# Substitutions in a minibinder against a Cryobacterium oxidoreductase

The target was a nitroreductase family deazaflavin-dependent oxidoreductase from Cryobacterium: MSTTHVRQGGYLPPSPFLQHVVNPVARTLGAPTLIVRGRTSGREIGTPVAPFDMEGDRYVIAGRGETQWVRNLRVAGRCELRIHWRRHPYRATELRGDEHARIAAAYLKRLGRRADAFLAELPDVADHPIFRLDPCALVFAPAEH

The starting design was a three-helix minibinder of 63 residues: MSKEEFMELFKKELKKLEKLYKKGKIDPQKPLIKFLKKKLTKEQIYEFFSENIDEITEYLRKL

Backbone model:
């Protein structure tokens, strides 16, 4: 029986089971993964994400707000998506103002009832950074082992 | 089986594995991979995570 389910400051702490079990399994089984170079370490860091395609453009939206991958992507201005086990490079542009609001509204509409889970920790959509991903003209990176 | 039914089955498996993980009894990665591969194809697993990562994340945060 779990005895550690405690509210502090209005939300629950991150799950070690998610971090150490579920996320690695998802990445191993090919879940879409955003790869960004760490701003301090210089190492590539992969995070499972749900890319959002609309009107010929591709976006990534931070469900948990200003996370480490958001901060890293702001510095790097570039990332890769690993989709179906292939890596695709992108230049990332953070959305502001009316453009952010428009894409956020469209994303929530596509999620439908799943929007509740997306907003659970941060109910204000303005607190969810969004980046448009534009395909980079650079050659694709080789597969890694 | 519907997507909702599979999600509920998946949550039950996660809860079971998380309990064993907390007690230090197993490394649950291999059992979780086996569970998914037994029930879903490779493409279905991709679609499942692509569509549901936020719901899975929130469920585990509350667990």
């Amino acid at each position: 029986m779990s005895t550690t389910h405690v509210r502090q400051g209005g939300y629950l702490p991150p799950s070690p089971f998610l971090q150490h079990v579920v996320n690695p399994v998802a990445r191993t089984l090919g879940a879409p993964t955003l790869i960004v170079r760490g701003r301090t370490s210089g190492r590539e860091i992969g995070t499972p994400v749900a890319p959002f395609d609309m009107e010929g453009d591709r976006y990534v939206i931070a469900g948990r707000g200003e996370t480490q991958w958001v901060r890293n992507l702001r510095v790097a201005g570039r990332c890769e998506l690993r989709i179906h086990w292939r890596r695709h490079p992108y230049r990332a542009t953070e959305l502001r103002g009316d453009e952010h609001a428009r894409i956020a509204a469209a994303y929530l509409k596509r999620l439908g009832r799943r929007a509740d889970a997306f907003l659970a920790e941060l109910p204000d959509v303005a607190d969810h950074p969004i980046f448009r991903l534009d395909p980079c003209a650079l050659v694709f990176a080789p597969a890694e082992h | 089986m519907s997507k909702e039914e599979f999600m509920e089955l998946f949550k039950k498996e996660l809860k079971k594995l998380e309990k064993l993980y907390k007690k230090g009894k197993i490394d649950p990665q291999k059992p979780l991979i086996k569970f998914l591969k037994k029930k879903l194809t490779k493409e279905q697993i991709y679609e499942f995570f692509s569509e549901n990562i936020d719901e899975i994340t929130e469920y585990l945060r509350k667990l």

On one side of the site, a helical stretch of the target presented the hydrophobic residues Phe17, Leu18, Val21, Val22, Val25 and Leu29, against which binder helices 1 and 2 rested. Binder helix 3 ran from target His84 past Pro32 and Pro48 to a mixed polar and nonpolar surface formed by the target's Arg64, Arg114 and Phe118.

All structures and outcomes were computed predictions, with no experimental measurement behind them. Each candidate was made from, and compared with, the best design up to that point, called the working design.

## The hydrophobic helix and its surroundings

With L32I+N52G, the modelled complex seemed far more loosely bound. Binder Leu32 had lain against target Val22 and Val25, and binder Asn52 had hydrogen-bonded to target Arg114. The candidate could not be placed reliably. Branching near the backbone at 32 or a flexible glycine within helix 3 could each have been responsible.

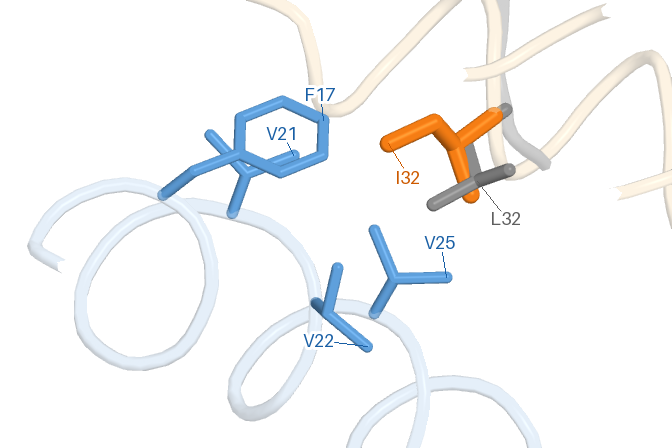
L32I is overlaid on the earlier pose, with the old side chain gray, the new one orange, and target Phe17, Val21, Val22 and Val25 blue. Throughout, dashed lines are the polar contacts of just the one model drawn; the text counts only contacts that most of the models share.

The P28V+K37D+N52W substitutions compromised predicted affinity. Binder Val28 kept proline's contact with target Val21 but not Phe17, while Trp52 traded the hydrogen bond to target Arg114 for packing. Binder position 37 remained marginal, and Ile33 separated from target Leu29. No single substitution could be blamed.

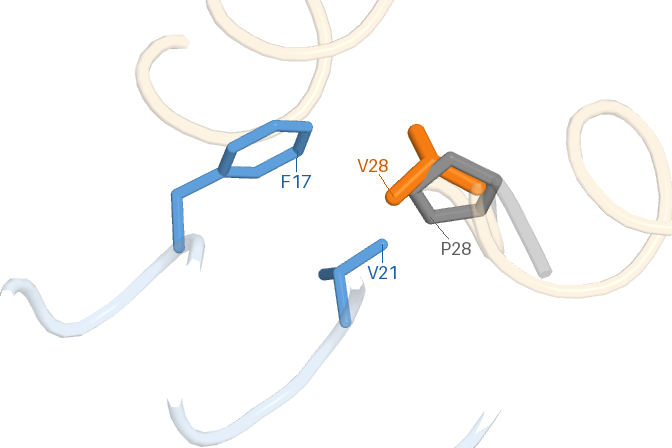
P28V is shown beside target Phe17 and Val21.

The K19W+I45Y+I53E candidate's engagement was predicted to fade sharply, and no dependable binding mode emerged. Binder Lys19 had made no steady contact, whereas Ile45 and Ile53 had met target Leu29 and Pro48, respectively. Added bulk or charge at these nonpolar contacts was a plausible cause.

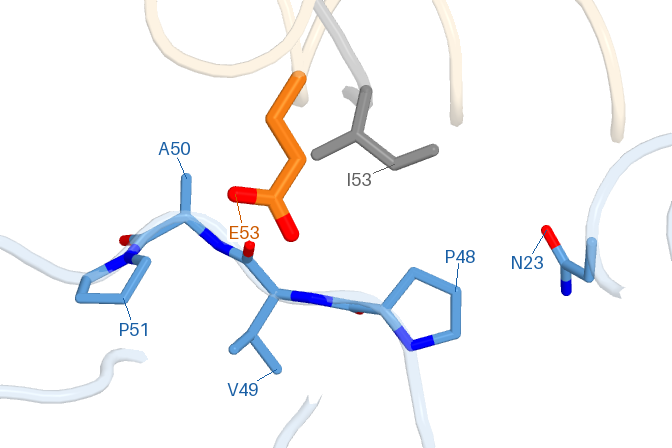
I53E is overlaid on the earlier pose near target Asn23, Pro48, Val49 and Ala50.

In this binder, E18D+Y21W did not appreciably alter predicted binding. Binder Asp18 still touched target Phe17, and the larger ring of Trp21 added target Pro16 and His20 to tyrosine's contacts with Phe17 and Val21. The wider coverage brought no net benefit, and the starting design was retained.

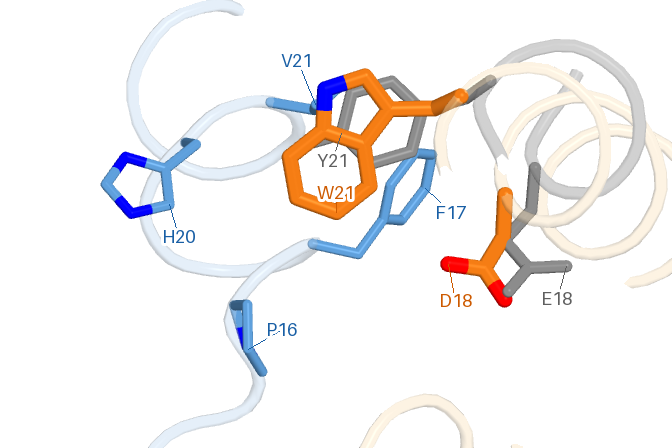
Y21W and E18D are shown with target Pro16, Phe17, His20 and Val21.

## The surface around target Phe118 and Arg64

When E58I was made, predicted binding went up greatly. Binder Glu58 had touched target Ala120, whereas isoleucine settled against target Ala117 and Phe118. A hydrophobic side chain probably suited this methyl group and aromatic ring better than a carboxylate, which is costly to remove from water. The gain came despite a lost hydrogen bond between binder Glu43 and target His84, and this candidate became the working design.

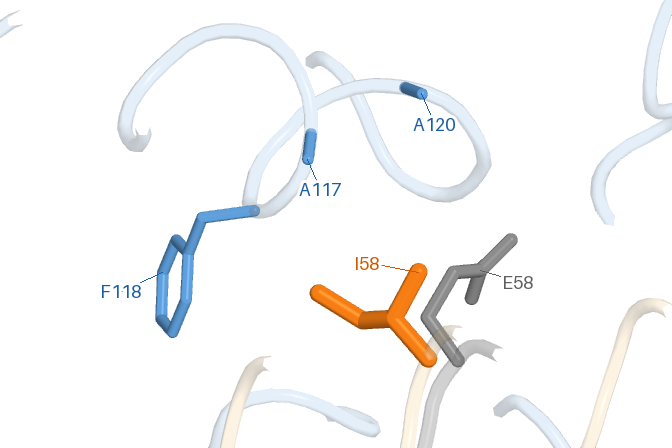
E58I is shown with target Ala117, Phe118 and Ala120.

With K37L+R61M, the modelled complex seemed about as tightly bound. In the working design, binder Arg61 touched target Leu12, hydrogen-bonded to the Pro13 backbone and formed a salt bridge with Glu121. Methionine instead met target Gly63 and Phe118, with a backbone hydrogen bond to Arg64, perhaps an even exchange. Binder Leu37 made no steady contact.

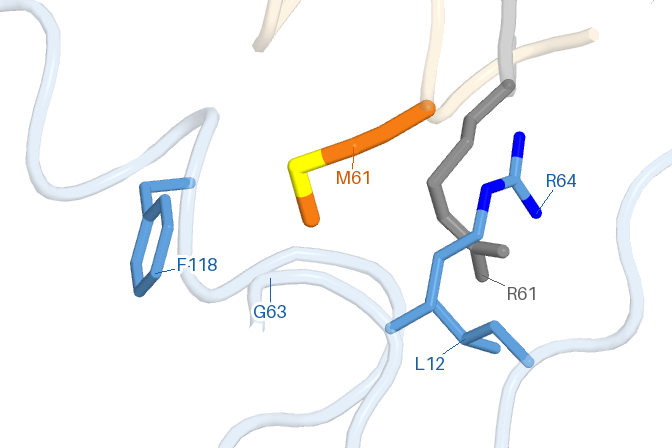
R61M is shown near target Leu12, Gly63, Arg64 and Phe118, with the old binder overlaid on the new pose.

The Y21R+E43H+R61M substitutions spared predicted affinity. Binder Arg21 kept only target Phe17, His43 lost a glancing contact with target His84, and Met61 lay against target Leu12 and Arg64. Arginine's salt bridge at binder position 61 again appeared dispensable. Neither methionine candidate was carried forward.

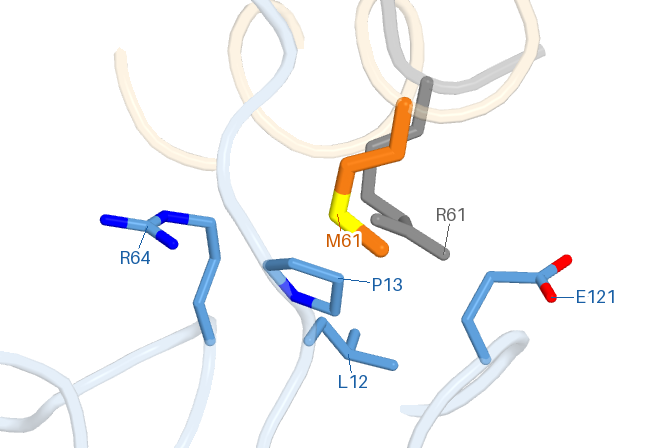
R61M is shown with target Leu12, Pro13, Arg64 and Glu121.

## Nonpolar contacts from target Phe17 to Ala50

The S50V candidate's computed engagement faded sharply. Valine touched target Pro32 just as serine had, and binder Tyr21 lost target Pro16. These contacts did not explain so large an effect, although the position may have had little room for a branched side chain.

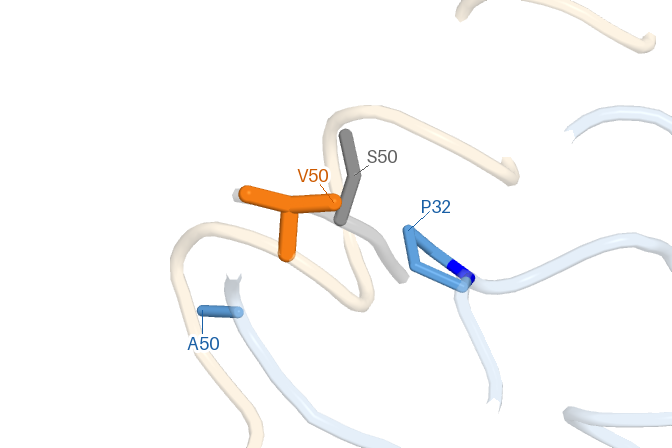
S50V is shown with target Pro32 and Ala50.

In the working design, P28M reduced predicted binding. Methionine retained target Val21 but lost Phe17, as valine had earlier, suggesting that proline's compact ring fitted this spot better. Farther away, binder Arg61 lost its contacts with target Leu12 and Glu121.

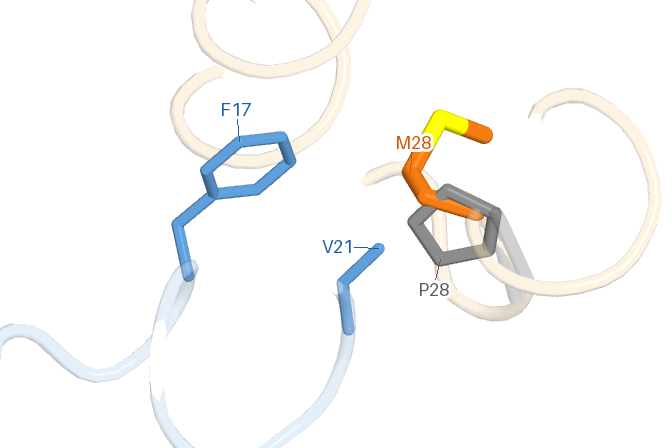
P28M is shown beside target Phe17 and Val21.

When L36K+I58Y was introduced, expected binding went down steeply, and the binder's position became uncertain. Binder Leu36 had covered target Leu29, and Ile58 had met target Ala117 and Phe118. A charge at the first patch or an oversized ring at the second may have disrupted the fit.

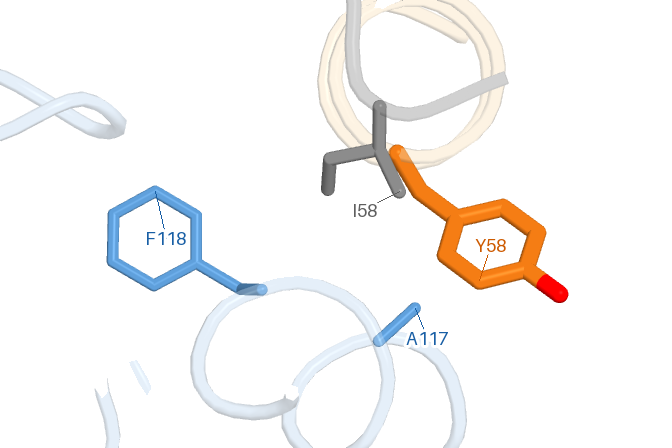
I58Y is overlaid on the earlier pose beside target Ala117 and Phe118.

With Y21V+L36F+I53V, the modelled complex seemed much more loosely bound. The binder's Val21 only grazed target Phe17, and its Val53 kept target Ala50 while losing Pro48 and Val49. Binder Phe36 still reached target Leu29, but binder Leu17 and Ile33 lost contacts with the hydrophobic helix. Thinner packing across several positions probably contributed.

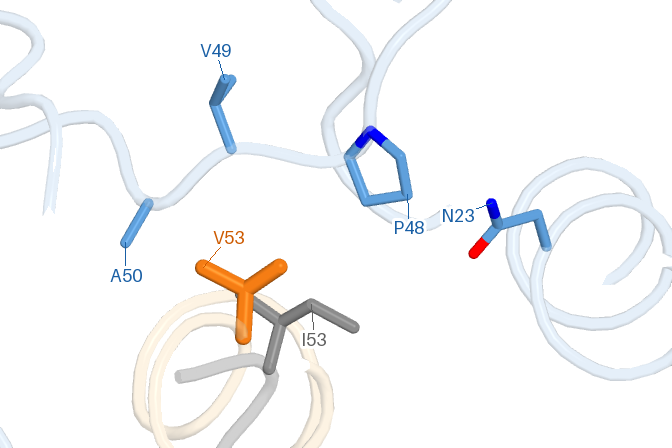
I53V is shown with target Asn23, Pro48, Val49 and Ala50.

## Polar groups beside target Phe17 and Phe118

The Y21W+T57H substitutions boosted predicted affinity. Binder Trp21 retained target Pro16 and Phe17 and exchanged Val21 for His20. Binder His57 kept threonine's contact with target Leu18, lost that with Arg64, and added a hydrogen bond to Asn23. The earlier neutral result with Y21W pointed toward histidine, but neither substitution was tested alone. Both entered the working design.

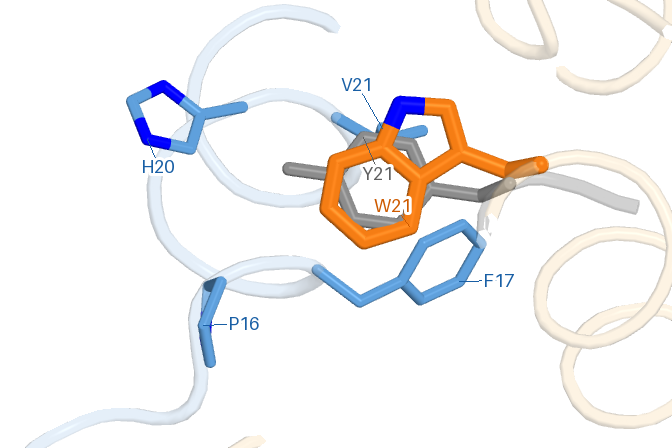
Y21W is shown with target Pro16, Phe17, His20 and Val21.

The Y46A+L60I candidate's engagement was predicted to fade. Binder Tyr46 had spanned target Pro32 and His84, whereas alanine reached only Gly30. Binder Ile60 kept target Leu18 and Val22 but lost Phe17. A new salt bridge from binder Glu55 to target Arg114 apparently did not offset the lost packing.

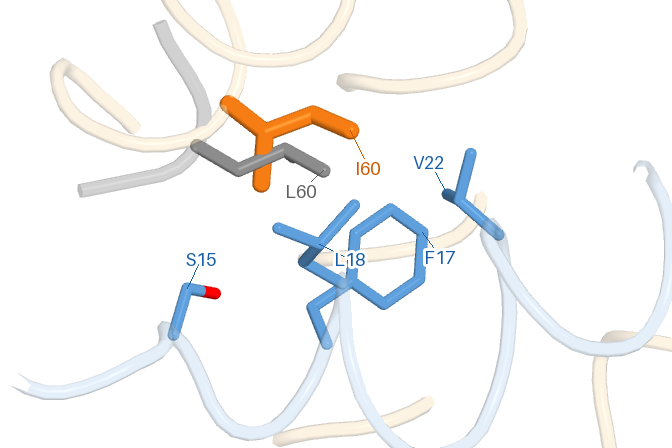
L60I is shown with target Ser15, Phe17, Leu18 and Val22.

In this binder, E18S+D54N+R61S boosted predicted binding. Binder Asn54 preserved aspartate's hydrogen bond to target Tyr107 and contact with Phe118, and added a hydrogen bond to the Gly63 backbone, possibly because an amide can donate as well as accept. Binder Ser18 still touched target Phe17, Ser61 kept only target Leu12, and Glu55 gained a salt bridge with target Arg114. The contributions could not be separated, and all three substitutions were carried forward.

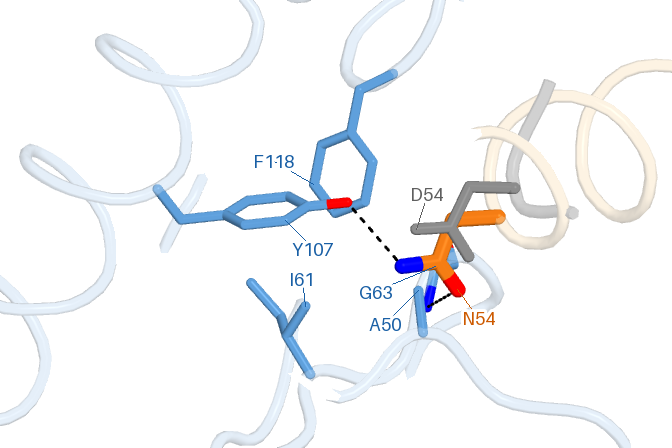
D54N is shown with target Gly63, Tyr107 and Phe118.

## The region around target His20, Val22 and Arg64

When F6M+L14V+Q29E was introduced, predicted binding stayed about level. Binder position 6 remained without steady contact, and Val14 still met target Phe17. Binder Glu29 lost glutamine's hydrogen bond to the target His20 backbone but stayed against Val21 and Val25.

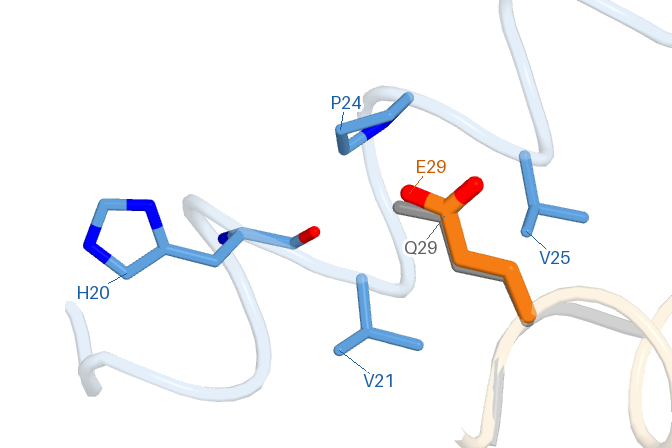
Q29E is shown with target His20, Val21, Pro24 and Val25.

With Q29I+E55D, the modelled complex seemed about as tightly bound. Binder Ile29 likewise kept target Val21 and Val25 without the hydrogen bond, suggesting that this bond mattered little. Binder Asp55 preserved the salt bridge to target Arg114 but no longer reached Ala117. Neither candidate altered at position 29 was adopted.

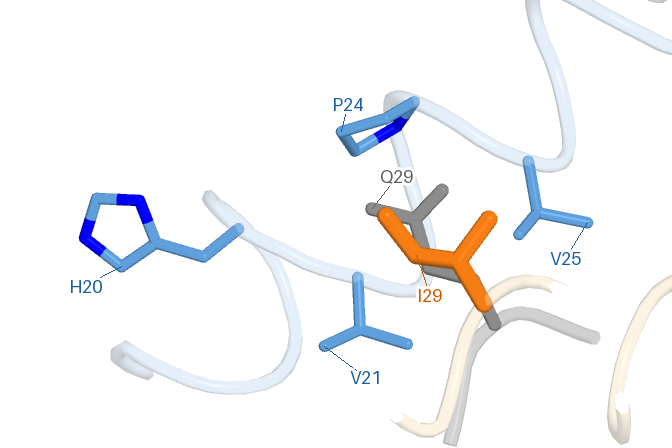
Q29I is shown with target His20, Val21, Pro24 and Val25.

The I56N substitution severely compromised predicted affinity. Binder Ile56 had only brushed target Val22, and asparagine only brushed target Arg64. However, binder Ile53, Glu55 and Leu60 lost target Ala50, Ala117 and Phe17, respectively. The isoleucine may therefore have acted indirectly, holding helix 3 in place through hydrophobic packing within the binder.

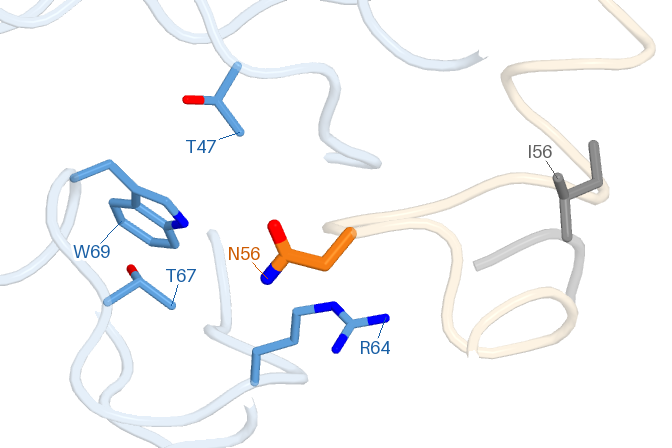
I56N is shown near target Thr47, Arg64, Thr67 and Trp69, with the old binder overlaid on the new pose.

The L32W+H57F candidate's computed engagement faded sharply. Binder Trp32 added target Val21 to leucine's contacts, while Phe57 added target Pro48 but could not hydrogen-bond to Asn23. Binder Leu17 also lost target Phe17. Crowding by the larger rings or loss of the polar interaction may have outweighed the added contacts.

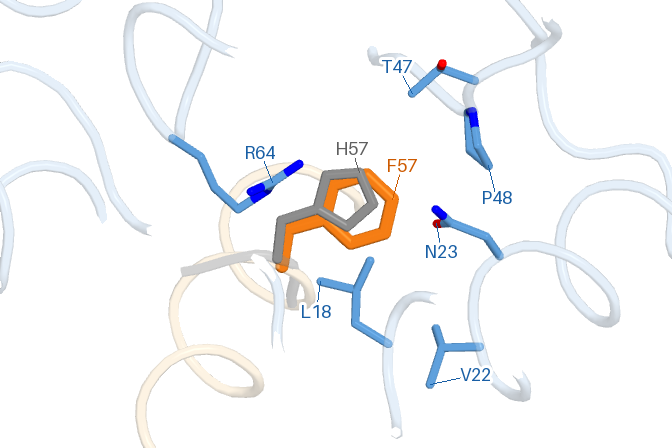
H57F is shown with target Leu18, Asn23, Pro48 and Arg64.

## The interface as a whole

The best design carried E18S+Y21W+D54N+T57H+E58I+R61S and was predicted to bind far better than the start, with a confidently modelled interface: MSKEEFMELFKKELKKLSKLWKKGKIDPQKPLIKFLKKKLTKEQIYEFFSENINEIHIYLSKL

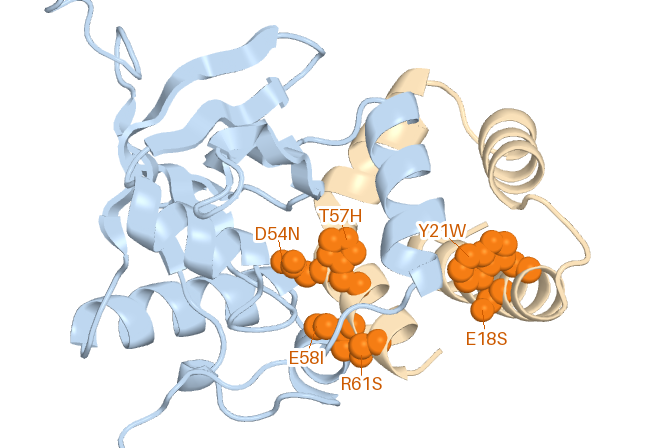
The final complex is shown with the target pale blue, the binder pale orange, and side chains that differ from the start as orange spheres.

The predictions favored close nonpolar coverage of the target from Phe17 to Leu29, supplied by binder Leu14, Leu17, Pro28, Leu32, Ile33, Leu36, Ile45, Phe49 and Leu60, with Trp21 alongside. The clearest single gain came from isoleucine at binder position 58, facing target Phe118. Single substitutions also supported keeping the binder's proline at 28, small serine at 50 and hydrophobic isoleucine at 56. Evidence for its Tyr46 and Ile53 came only from combinations.

Where the target offered polar partners, the favored designs matched them: binder His57 with target Asn23, Asn54 with target Gly63 and Tyr107, and Asn52 and an acidic residue at 55 with target Arg114. None of these was tested in isolation. Binder positions 18, 29 and 61 accepted varied side chains.

The predictions disfavored valine at binder position 50, asparagine at 56, and combinations that put charge at 36 or 53, trimmed the side chains at 46 or 53, or placed larger aromatic rings at 32, 57 or 58.